The target is a DUF6088 family protein from an unclassified Bermanella. Its binding site is built mainly from strands and loops that mix basic side chains, hydrophobic side chains and exposed backbone.

Target sequence: MSSYIDRIRLFVDQSVSPIILRNELPDICSRSQMNRLIKQACDDGLLIRVSKGVYVKARQSRITGLPVPAVAGGFSQLVRLVLARLDIEYVESEPWFEYQLGISKQIPANSMLYVPKSCSRQIEFGVMKANLIRKSRKEIEQIKRKYSTLISENHYFRTL

The starting design is a three-helix minibinder of 87 residues: NEEEFIKELKELIKELEKELEEIEKSSDNFDEAFNKLKSLVQEIISKLLKEHADDPETQDLVHDLKAEMNALMAAAKKEYKEKKKKQ

Modelled complex:
């Protein structure tokens, strides 16, 4: 016998993805009651809201004990996981590619990604906010073509 | 040895808190002092990530440190702005 909150905990625990979409949650109660359960899950440190209708599994920070996203690679990787989970097209900026190619030794600016002009997403964790630069789909495709050899020849990129 | 590393990271947080308190007390040169401190923090984080590039668990610790340091700096800047508005 399980309470509604216990069923939410089980769903979150069993999810393969660390990214939980509001609309993926099981249809076990009213919308308003589900909203209250999600808020409780966040207050309990199970989830963190990182965008409208988008949550990430939480863990305790080993520094502060406060909830942080349970993802490897920090906020930069969190942003990429959220965009991918929402099926939002994005491409890395030129400094990222130049770092991966070894042309630049400078670690590129975190979270700078090109997204379509139709994307209105805001992605955040605490005070950290994703730097999403809006580009036309033509511009995005041109960047993808420019670096396509790197993408196809190298399946492992340096982590930021 | 991991516990000693975590202790060092916590000491860095305490040092940042102390430095932020000192520049908040000074009404002169807040923006200059804050930007210098922010650059130093970024340099420390970058160095730690580079030094531990092959250690995923240490990478996670440094990302946790980065998140807390960013939160502390943002809070100090917000407090300074609110203090300046009331004057």
């Amino acid at each position: 016998m399980s309470s509604y909150i216990d069923r939410i905990r089980l769903f979150v625990d069993q999810s393969v993805s660390p990214i939980i979409l509001r609309n993926e949650l099981p249809d076990i109660c009213s919308r308003s009651q589900m909203n209250r359960l999600i808020k409780q899950a966040c207050d309990d440190g199970l989830l963190i809201r990182v965008s409208k209708g988008v949550y990430v599994k939480a863990r305790q920070s080993r520094i502060t004990g406060l909830p942080v996203p349970a993802v490897a690679g920090g906020f930069s990787q969190l942003v990429r996981l959220v965009l991918a989970r929402l099926d939002i097209e994005y491409v890395e900026s030129e400094p990222w590619f130049e770092y991966q190619l070894g042309i630049s030794k400078q670690i590129p600016a975190n979270s700078m990604l090109y997204v379509p002009k139709s994307c209105s997403r805001q992605i955040e964790f605490g005070v950290m906010k994703a730097n999403l630069i809006r580009k036309s789909r033509k511009e995005i495709e041109q960047i993808k073509r420019k670096y396509s050899t790197l993408i196809s020849e190298n399946h492992y990129f340096r982590t930021l | 040895n991991e516990e000693e590393f975590i202790k060092e990271l916590k000491e860095l947080i305490k040092e940042l808190e102390k430095e932020l308190e000192e520049i908040e007390k000074s009404s002169d040169n807040f923006d200059e002092a804050f930007n210098k401190l922010k650059s130093l923090v970024q340099e420390i984080i970058s160095k730690l990530l580079k030094e531990h590039a092959d250690d995923p668990e240490t990478q996670d610790l440094v990302h946790d440190l980065k998140a807390e340091m960013n939160a502390l700096m943002a809070a100090a800047k917000k407090e300074y702005k609110e203090k300046k508005k009331k004057q």

In this design, Glu2 on helix 1 forms a salt bridge with target Arg62, while Leu9 and Lys10 rest against target Ile63. Along helix 3, Leu61 meets target Arg62, His63 covers target Gly73 and Gly74, and Asp64 pairs with target Arg59. Farther on, Glu68 touches target Thr64 and Ala74 touches target Val127.

All structures and outcomes here are computed rather than measured, with each effect resting on an assessment of a predicted interface. Each candidate is made from, and compared with, the reference: the best design so far, initially the starting one. Mutations always refer to the binder.

## Candidate 1: beside an arginine

The Glu2→Ser + Leu61→Ile variant is predicted to engage the target far less strongly than the reference does. Both original residues contact target Arg62. Serine gives up the negative charge, and isoleucine moves the side-chain branch toward the backbone. No reliable bound pose emerges, so neither change can be singled out.

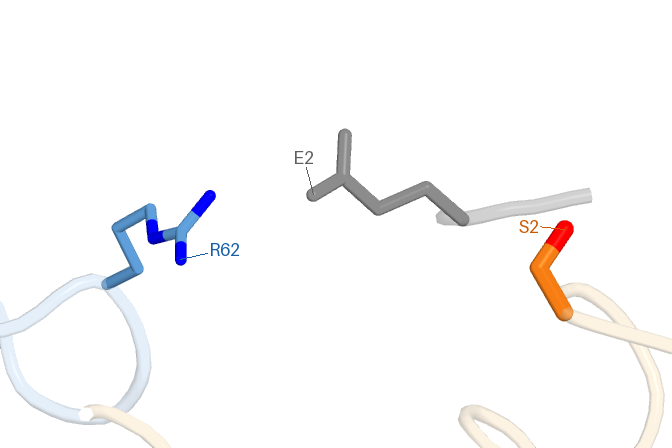
Glu2→Ser near target Arg62, overlaid on the reference pose, with the old side chain gray, the new one orange and target residues blue. Each close-up shows one of several predicted models, with close polar atoms joined by dashes; some don't hold up in repeat predictions, and the text doesn't count them.

## Candidate 2: two charges removed

Predicted affinity following Lys10→Met + Glu57→Asn turns out lower. Methionine only grazes target Ile63, where lysine packs, and position 57 stays at the fringe of target Arg62. Binder Asp64 loses its contact with target Ser61 and its hydrogen bond to the target Arg62 backbone. New packing by Ile6 on target Arg62 and Ala67 on target Phe125 apparently does not compensate.

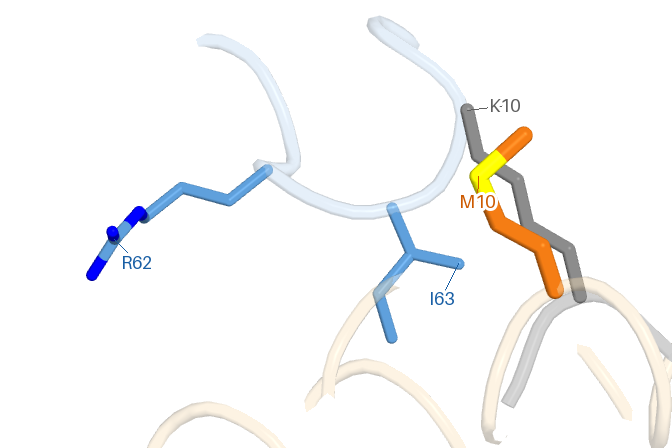
Lys10→Met beside target Arg62 and Ile63.

## Candidate 3: a lysine and two leucines

Under Lys10→Thr + Leu61→Asn + Leu65→Lys, the interface is expected to become much weaker. The original residues lie against or near target Arg62 and Ile63. Making two leucines polar may strip hydrophobic cover from this loop, but the variant's placement is too uncertain to confirm that.

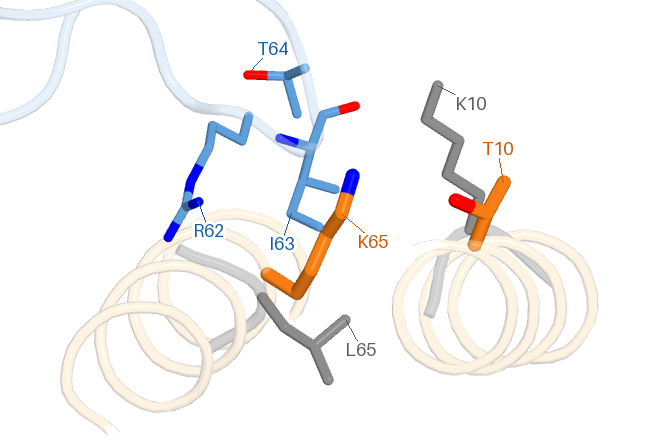
Lys10→Thr + Leu65→Lys overlaid on the reference pose, with target Arg62, Ile63 and Thr64.

## Candidate 4: three separate patches

The Ile6→Glu + His63→Ser + Ala74→Val variant binds far less strongly than the reference in the prediction. Serine lacks the ring that covers target Gly73 and Gly74, valine adds bulk beside target Val127, and glutamate brings charge near target Ile63. Without a dependable pose, these possible causes remain entangled.

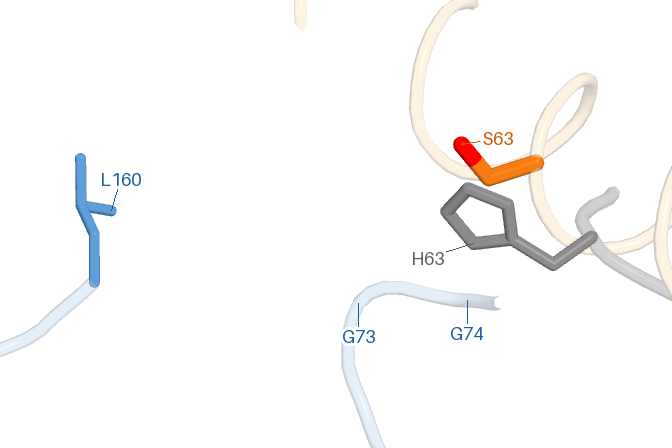
His63→Ser with target Gly73, Gly74 and Leu160.

## Candidate 5: arginine and tryptophan

Computed affinity following Leu9→Arg + Glu57→Trp falls sharply. In the reference, Leu9 makes a hydrophobic contact with target Ile63, for which a charged arginine is plausibly ill suited. Tryptophan also replaces an acid at the edge of target Arg62. The new contacts cannot be established.

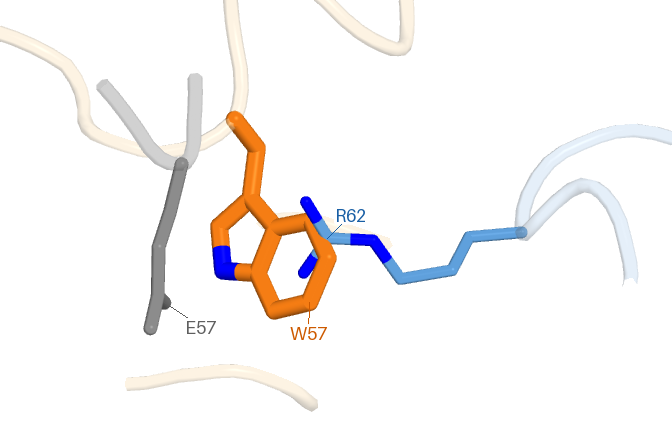
Glu57→Trp overlaid on the reference pose near target Arg62.

## Candidate 6: the first two helices

Under Glu2→Asp + Leu9→Lys + Ser46→Asn, the modelled interface weakens greatly, and no binding mode is well defined. Aspartate shortens the acid facing target Arg62, while Ser46 has only a glancing contact with target Ile107 to lose. A positive charge again replaces Leu9, suggesting a need for hydrophobicity there, although neither candidate isolates that mutation.

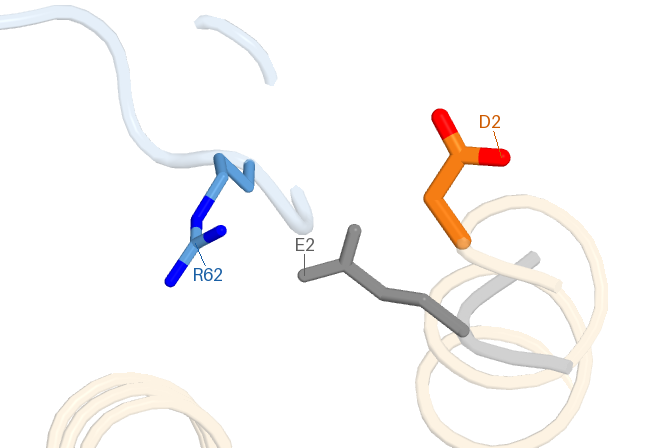
Glu2→Asp overlaid on the reference pose near target Arg62.

## Candidate 7: three acidic positions

The Glu2→Trp + Asp60→Gln + Asp64→Gln variant is predicted to hold the target far less strongly than the reference does. Of the three acids, Asp64 is the most engaged: it pairs with target Arg59, touches target Ser61 and Ile63, and hydrogen-bonds to the target Arg62 backbone. Neutral glutamine cannot preserve the salt bridge, a likely cost, though the variant has no trustworthy pose.

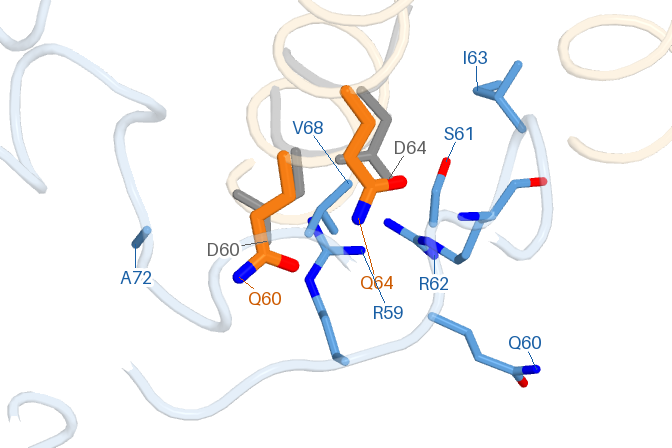
Asp60→Gln + Asp64→Gln overlaid on the reference pose, with target residues including Arg59, Ser61, Arg62 and Ala72.

## Candidate 8: two rings and a charge reversal

Predicted affinity following Lys10→Tyr + Glu68→Lys + Asn70→His is much lower. The mutations reverse the charge facing target Thr64 and introduce rings near target Ile63, Val127 and Met128. A new lysine may be unwelcome near the target's basic loop, but the complex is too uncertain to assign a cause.

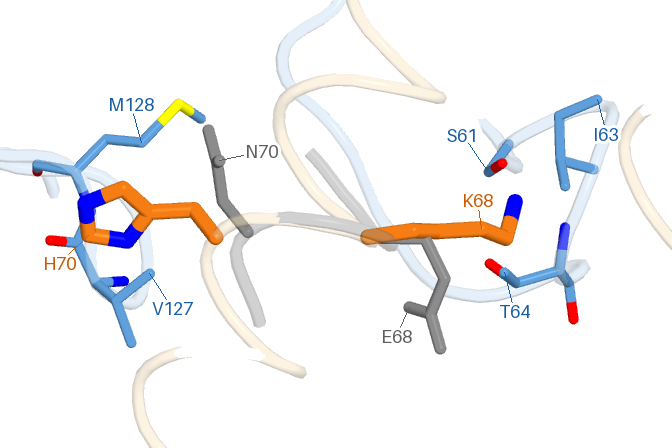
Glu68→Lys + Asn70→His overlaid on the reference pose, with target Ser61, Ile63, Thr64, Val127 and Met128.

## Candidate 9: glutamine and tyrosine

Under Lys50→Gln + His63→Tyr, the interface is expected to become stronger. Both mutations carry forward in the new reference.

Lys50 has no persistent partner, whereas Gln50 packs against target Ile107 and hydrogen-bonds to the backbone of target Lys105 and Ile107. An amide suits exposed backbone because it can both donate and accept hydrogen bonds. Tyr63 keeps a flat ring over target Gly73 and Gly74, whose lack of side chains permits close approach, and binder Asp60 settles against target Ala72. The foothold on helix 2 is an attractive explanation, but either mutation may contribute.

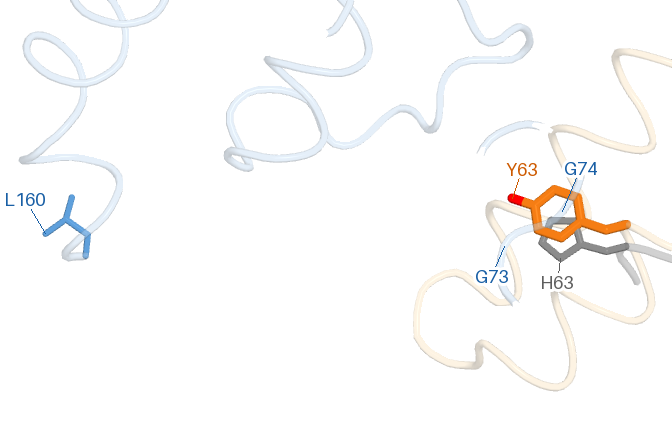
His63→Tyr with target Gly73, Gly74 and Leu160.

## Candidate 10: along helix 3

The Asp60→Glu + Asn70→Ala + Ala71→Ile variant is predicted to engage the target more strongly than the reference does. It becomes the reference, with all three mutations retained.

Glu60 preserves the contact with target Ala72 and a hydrogen bond to the target Gly73 backbone. Positions 70 and 71, previously marginal, join the interface. Ala70 nestles against target Phe125 and Met128 and makes a backbone-to-backbone hydrogen bond with target Val127, while Ile71 reaches target Leu66 and Phe125. A small residue beside a larger hydrophobic one plausibly lets the helix fit this nonpolar patch closely.

Elsewhere, binder Ile13, Lys38 and Lys66 gain contacts with target Ile63, Val127 and Met128, respectively, while Ala74 leaves target Val127. The credit belongs to the mutations as a set.

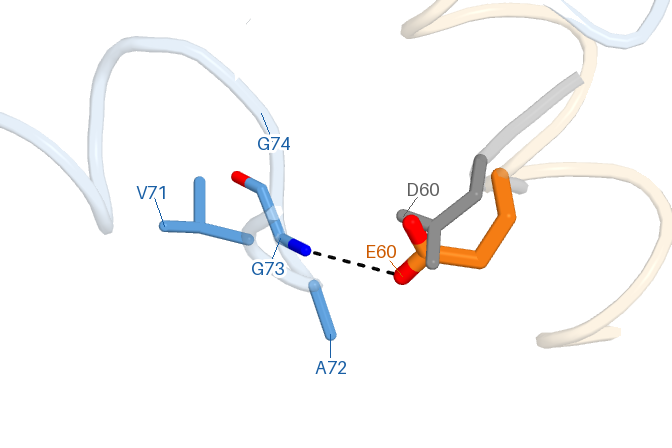
Asp60→Glu with target Val71, Ala72, Gly73 and Gly74.

## Candidate 11: methionine and two aromatics

Computed affinity following Gln59→Met + Glu68→Tyr + Ala74→Trp turns out far lower. In the reference, Glu68 hydrogen-bonds to target Ser61 and Thr64; tyrosine keeps only packing against the latter. Met59 loses a faint contact with target Ile107, and Trp74 touches target Gly126 as alanine does.

The binder shifts, gaining a salt bridge from Glu60 to target Arg62 but losing contacts made by its Ile13, Lys38 and Gln50. Broken hydrogen bonds and added bulk may both be responsible.

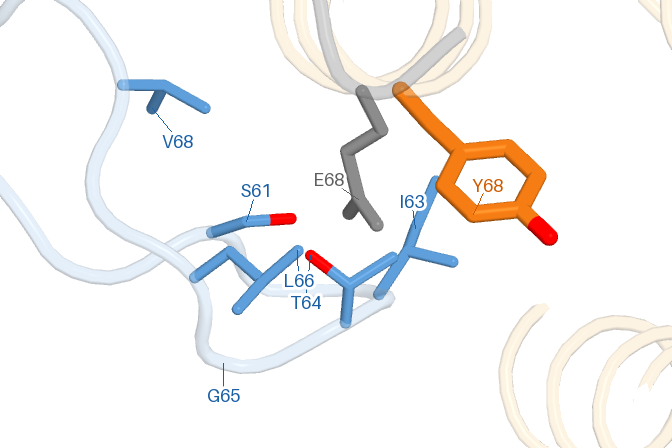
Glu68→Tyr among target residues including Ser61, Thr64 and Leu66.

## Candidate 12: the amino terminus

Under Asn1→Gly + Glu2→Ser, the predicted interface stays about as strong, and the reference stands. Position 1 has no lasting contact either way. Serine gives up the salt bridge to target Arg62, which therefore seems dispensable here. This casts suspicion on Leu61→Ile in candidate 1, although that earlier interface may depend more on the bridge.

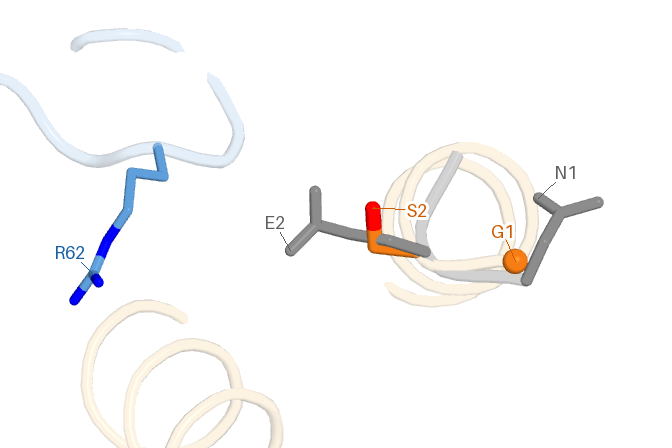
Asn1→Gly + Glu2→Ser with target Arg62.

## Candidate 13: one helical turn apart

The Ala67→Ile + Ile71→Tyr variant is modelled as binding less strongly than the reference. Ile67 retains contacts with target Val68 and Phe125 and adds target Met128. Tyr71, however, leaves target Leu66 and Phe125 for target Gly126 and Val127. Binder Ala74 regains target Val127, but binder Ile13, Lys38 and Gln50 lose contacts, suggesting that the larger pair disturbs the overall fit.

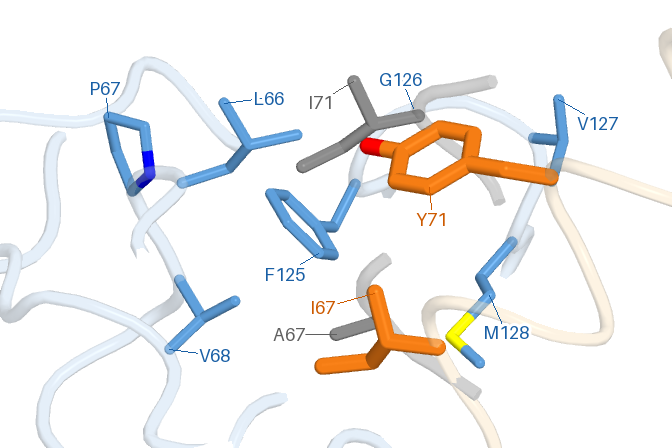
Ala67→Ile + Ile71→Tyr with target Leu66 to Val68 and Phe125 to Met128.

## Candidate 14: valine and phenylalanine

Expected affinity following Lys10→Val + Tyr63→Phe is much lower. Valine is shorter than the lysine chain lying against target Ile63 and is less favorable in a helix. Phenylalanine retains the kind of ring that covers target Gly73 and Gly74 but lacks the hydroxyl. With no credible pose, the contacts cannot say which matters.

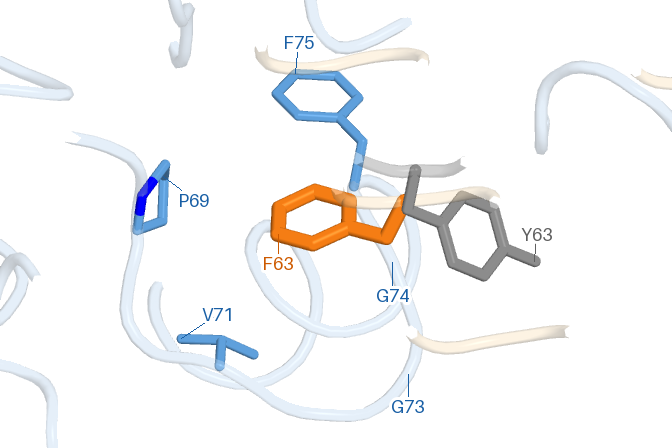
Tyr63→Phe with target Pro69, Val71, Gly73, Gly74 and Phe75.

## Candidate 15: toward the carboxyl terminus

Under Ala75→Gly + Lys86→Arg, the computed interface becomes neither appreciably stronger nor weaker, and the reference is kept. Neither position contacts the target consistently before or after mutation, which probably explains the tolerance.

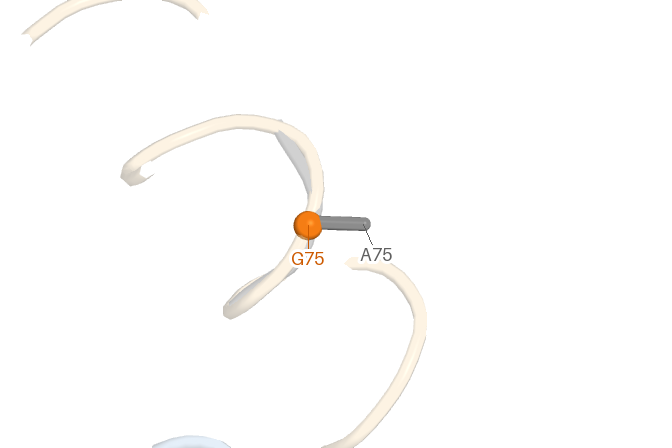
Ala75→Gly, with no target residue near enough to be drawn.

## Candidate 16: arginine, glutamine and leucine

The Lys66→Arg + Met73→Gln + Lys77→Leu variant is predicted to engage the target far less strongly than the reference does. Arg66 only brushes target Met128, where lysine packs. Gln73 still meets target Val127, but offers a polar group to a nonpolar partner, and position 77 remains unengaged. Binder Lys38 loses its packing on target Val127, and Gln50 loses its hydrogen bonds to the target backbone, so the disturbance appears to extend to helix 2.

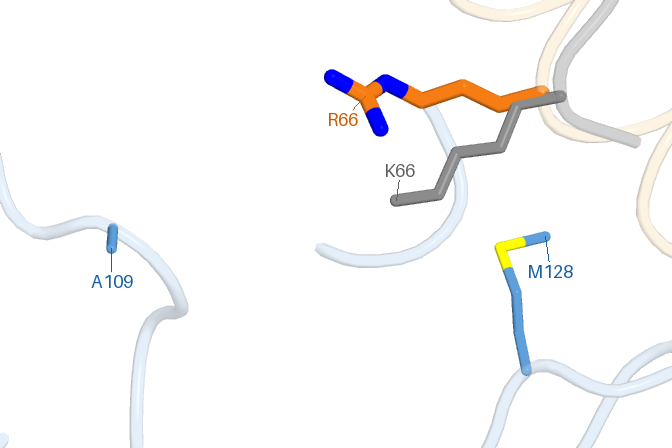
Lys66→Arg with target Ala109 and Met128.

## What the target favors

The best design is candidate 10, which carries Lys50→Gln + Asp60→Glu + His63→Tyr + Asn70→Ala + Ala71→Ile. Its interface is predicted with confidence, and its computed binding is far stronger than that of the starting design.

Final sequence: NEEEFIKELKELIKELEKELEEIEKSSDNFDEAFNKLKSLVQEIISKLLQEHADDPETQELVYDLKAEMAILMAAAKKEYKEKKKKQ

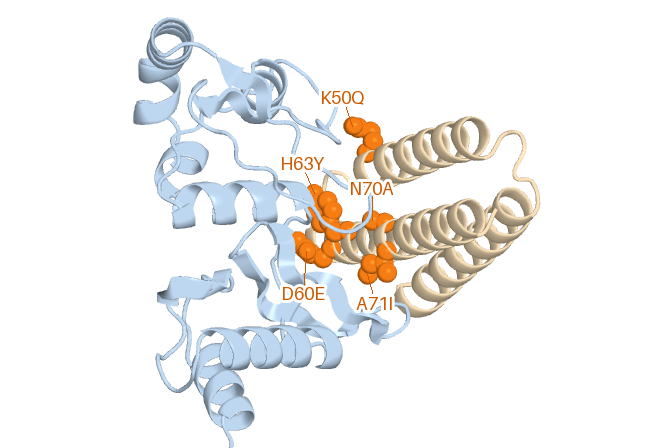
The final complex, with the target pale blue, the binder pale orange and side chains that differ from the start as orange spheres.

The predictions favor an interface carried by helix 3. Small residues at binder positions 67 and 70, with isoleucine at 71, fit around target Phe125, while Lys66 and Met73 cover target Met128 and Val127. Acids at 60, 64 and 68 engage the target's Gly73 backbone, Arg59, and Ser61 and Thr64, respectively. Tyrosine at 63 lies over the target's glycine pair.

The other helices support this face. Binder Leu9, Lys10 and Ile13 offer aliphatic surface to target Ile63, Lys38 reaches target Val127, and the amide of Gln50 bonds to the backbone of target Lys105 and Ile107.

The predictions disfavor candidates that put charge at binder position 9, replace Lys10 or Leu61, remove the acids at 64 or 68, enlarge 67 and 71 together, or alter Lys66 and Met73. Because those mutations occur in combinations, each individual warning is provisional. The changes tried at the amino terminus and at positions 75 and 86 make little predicted difference.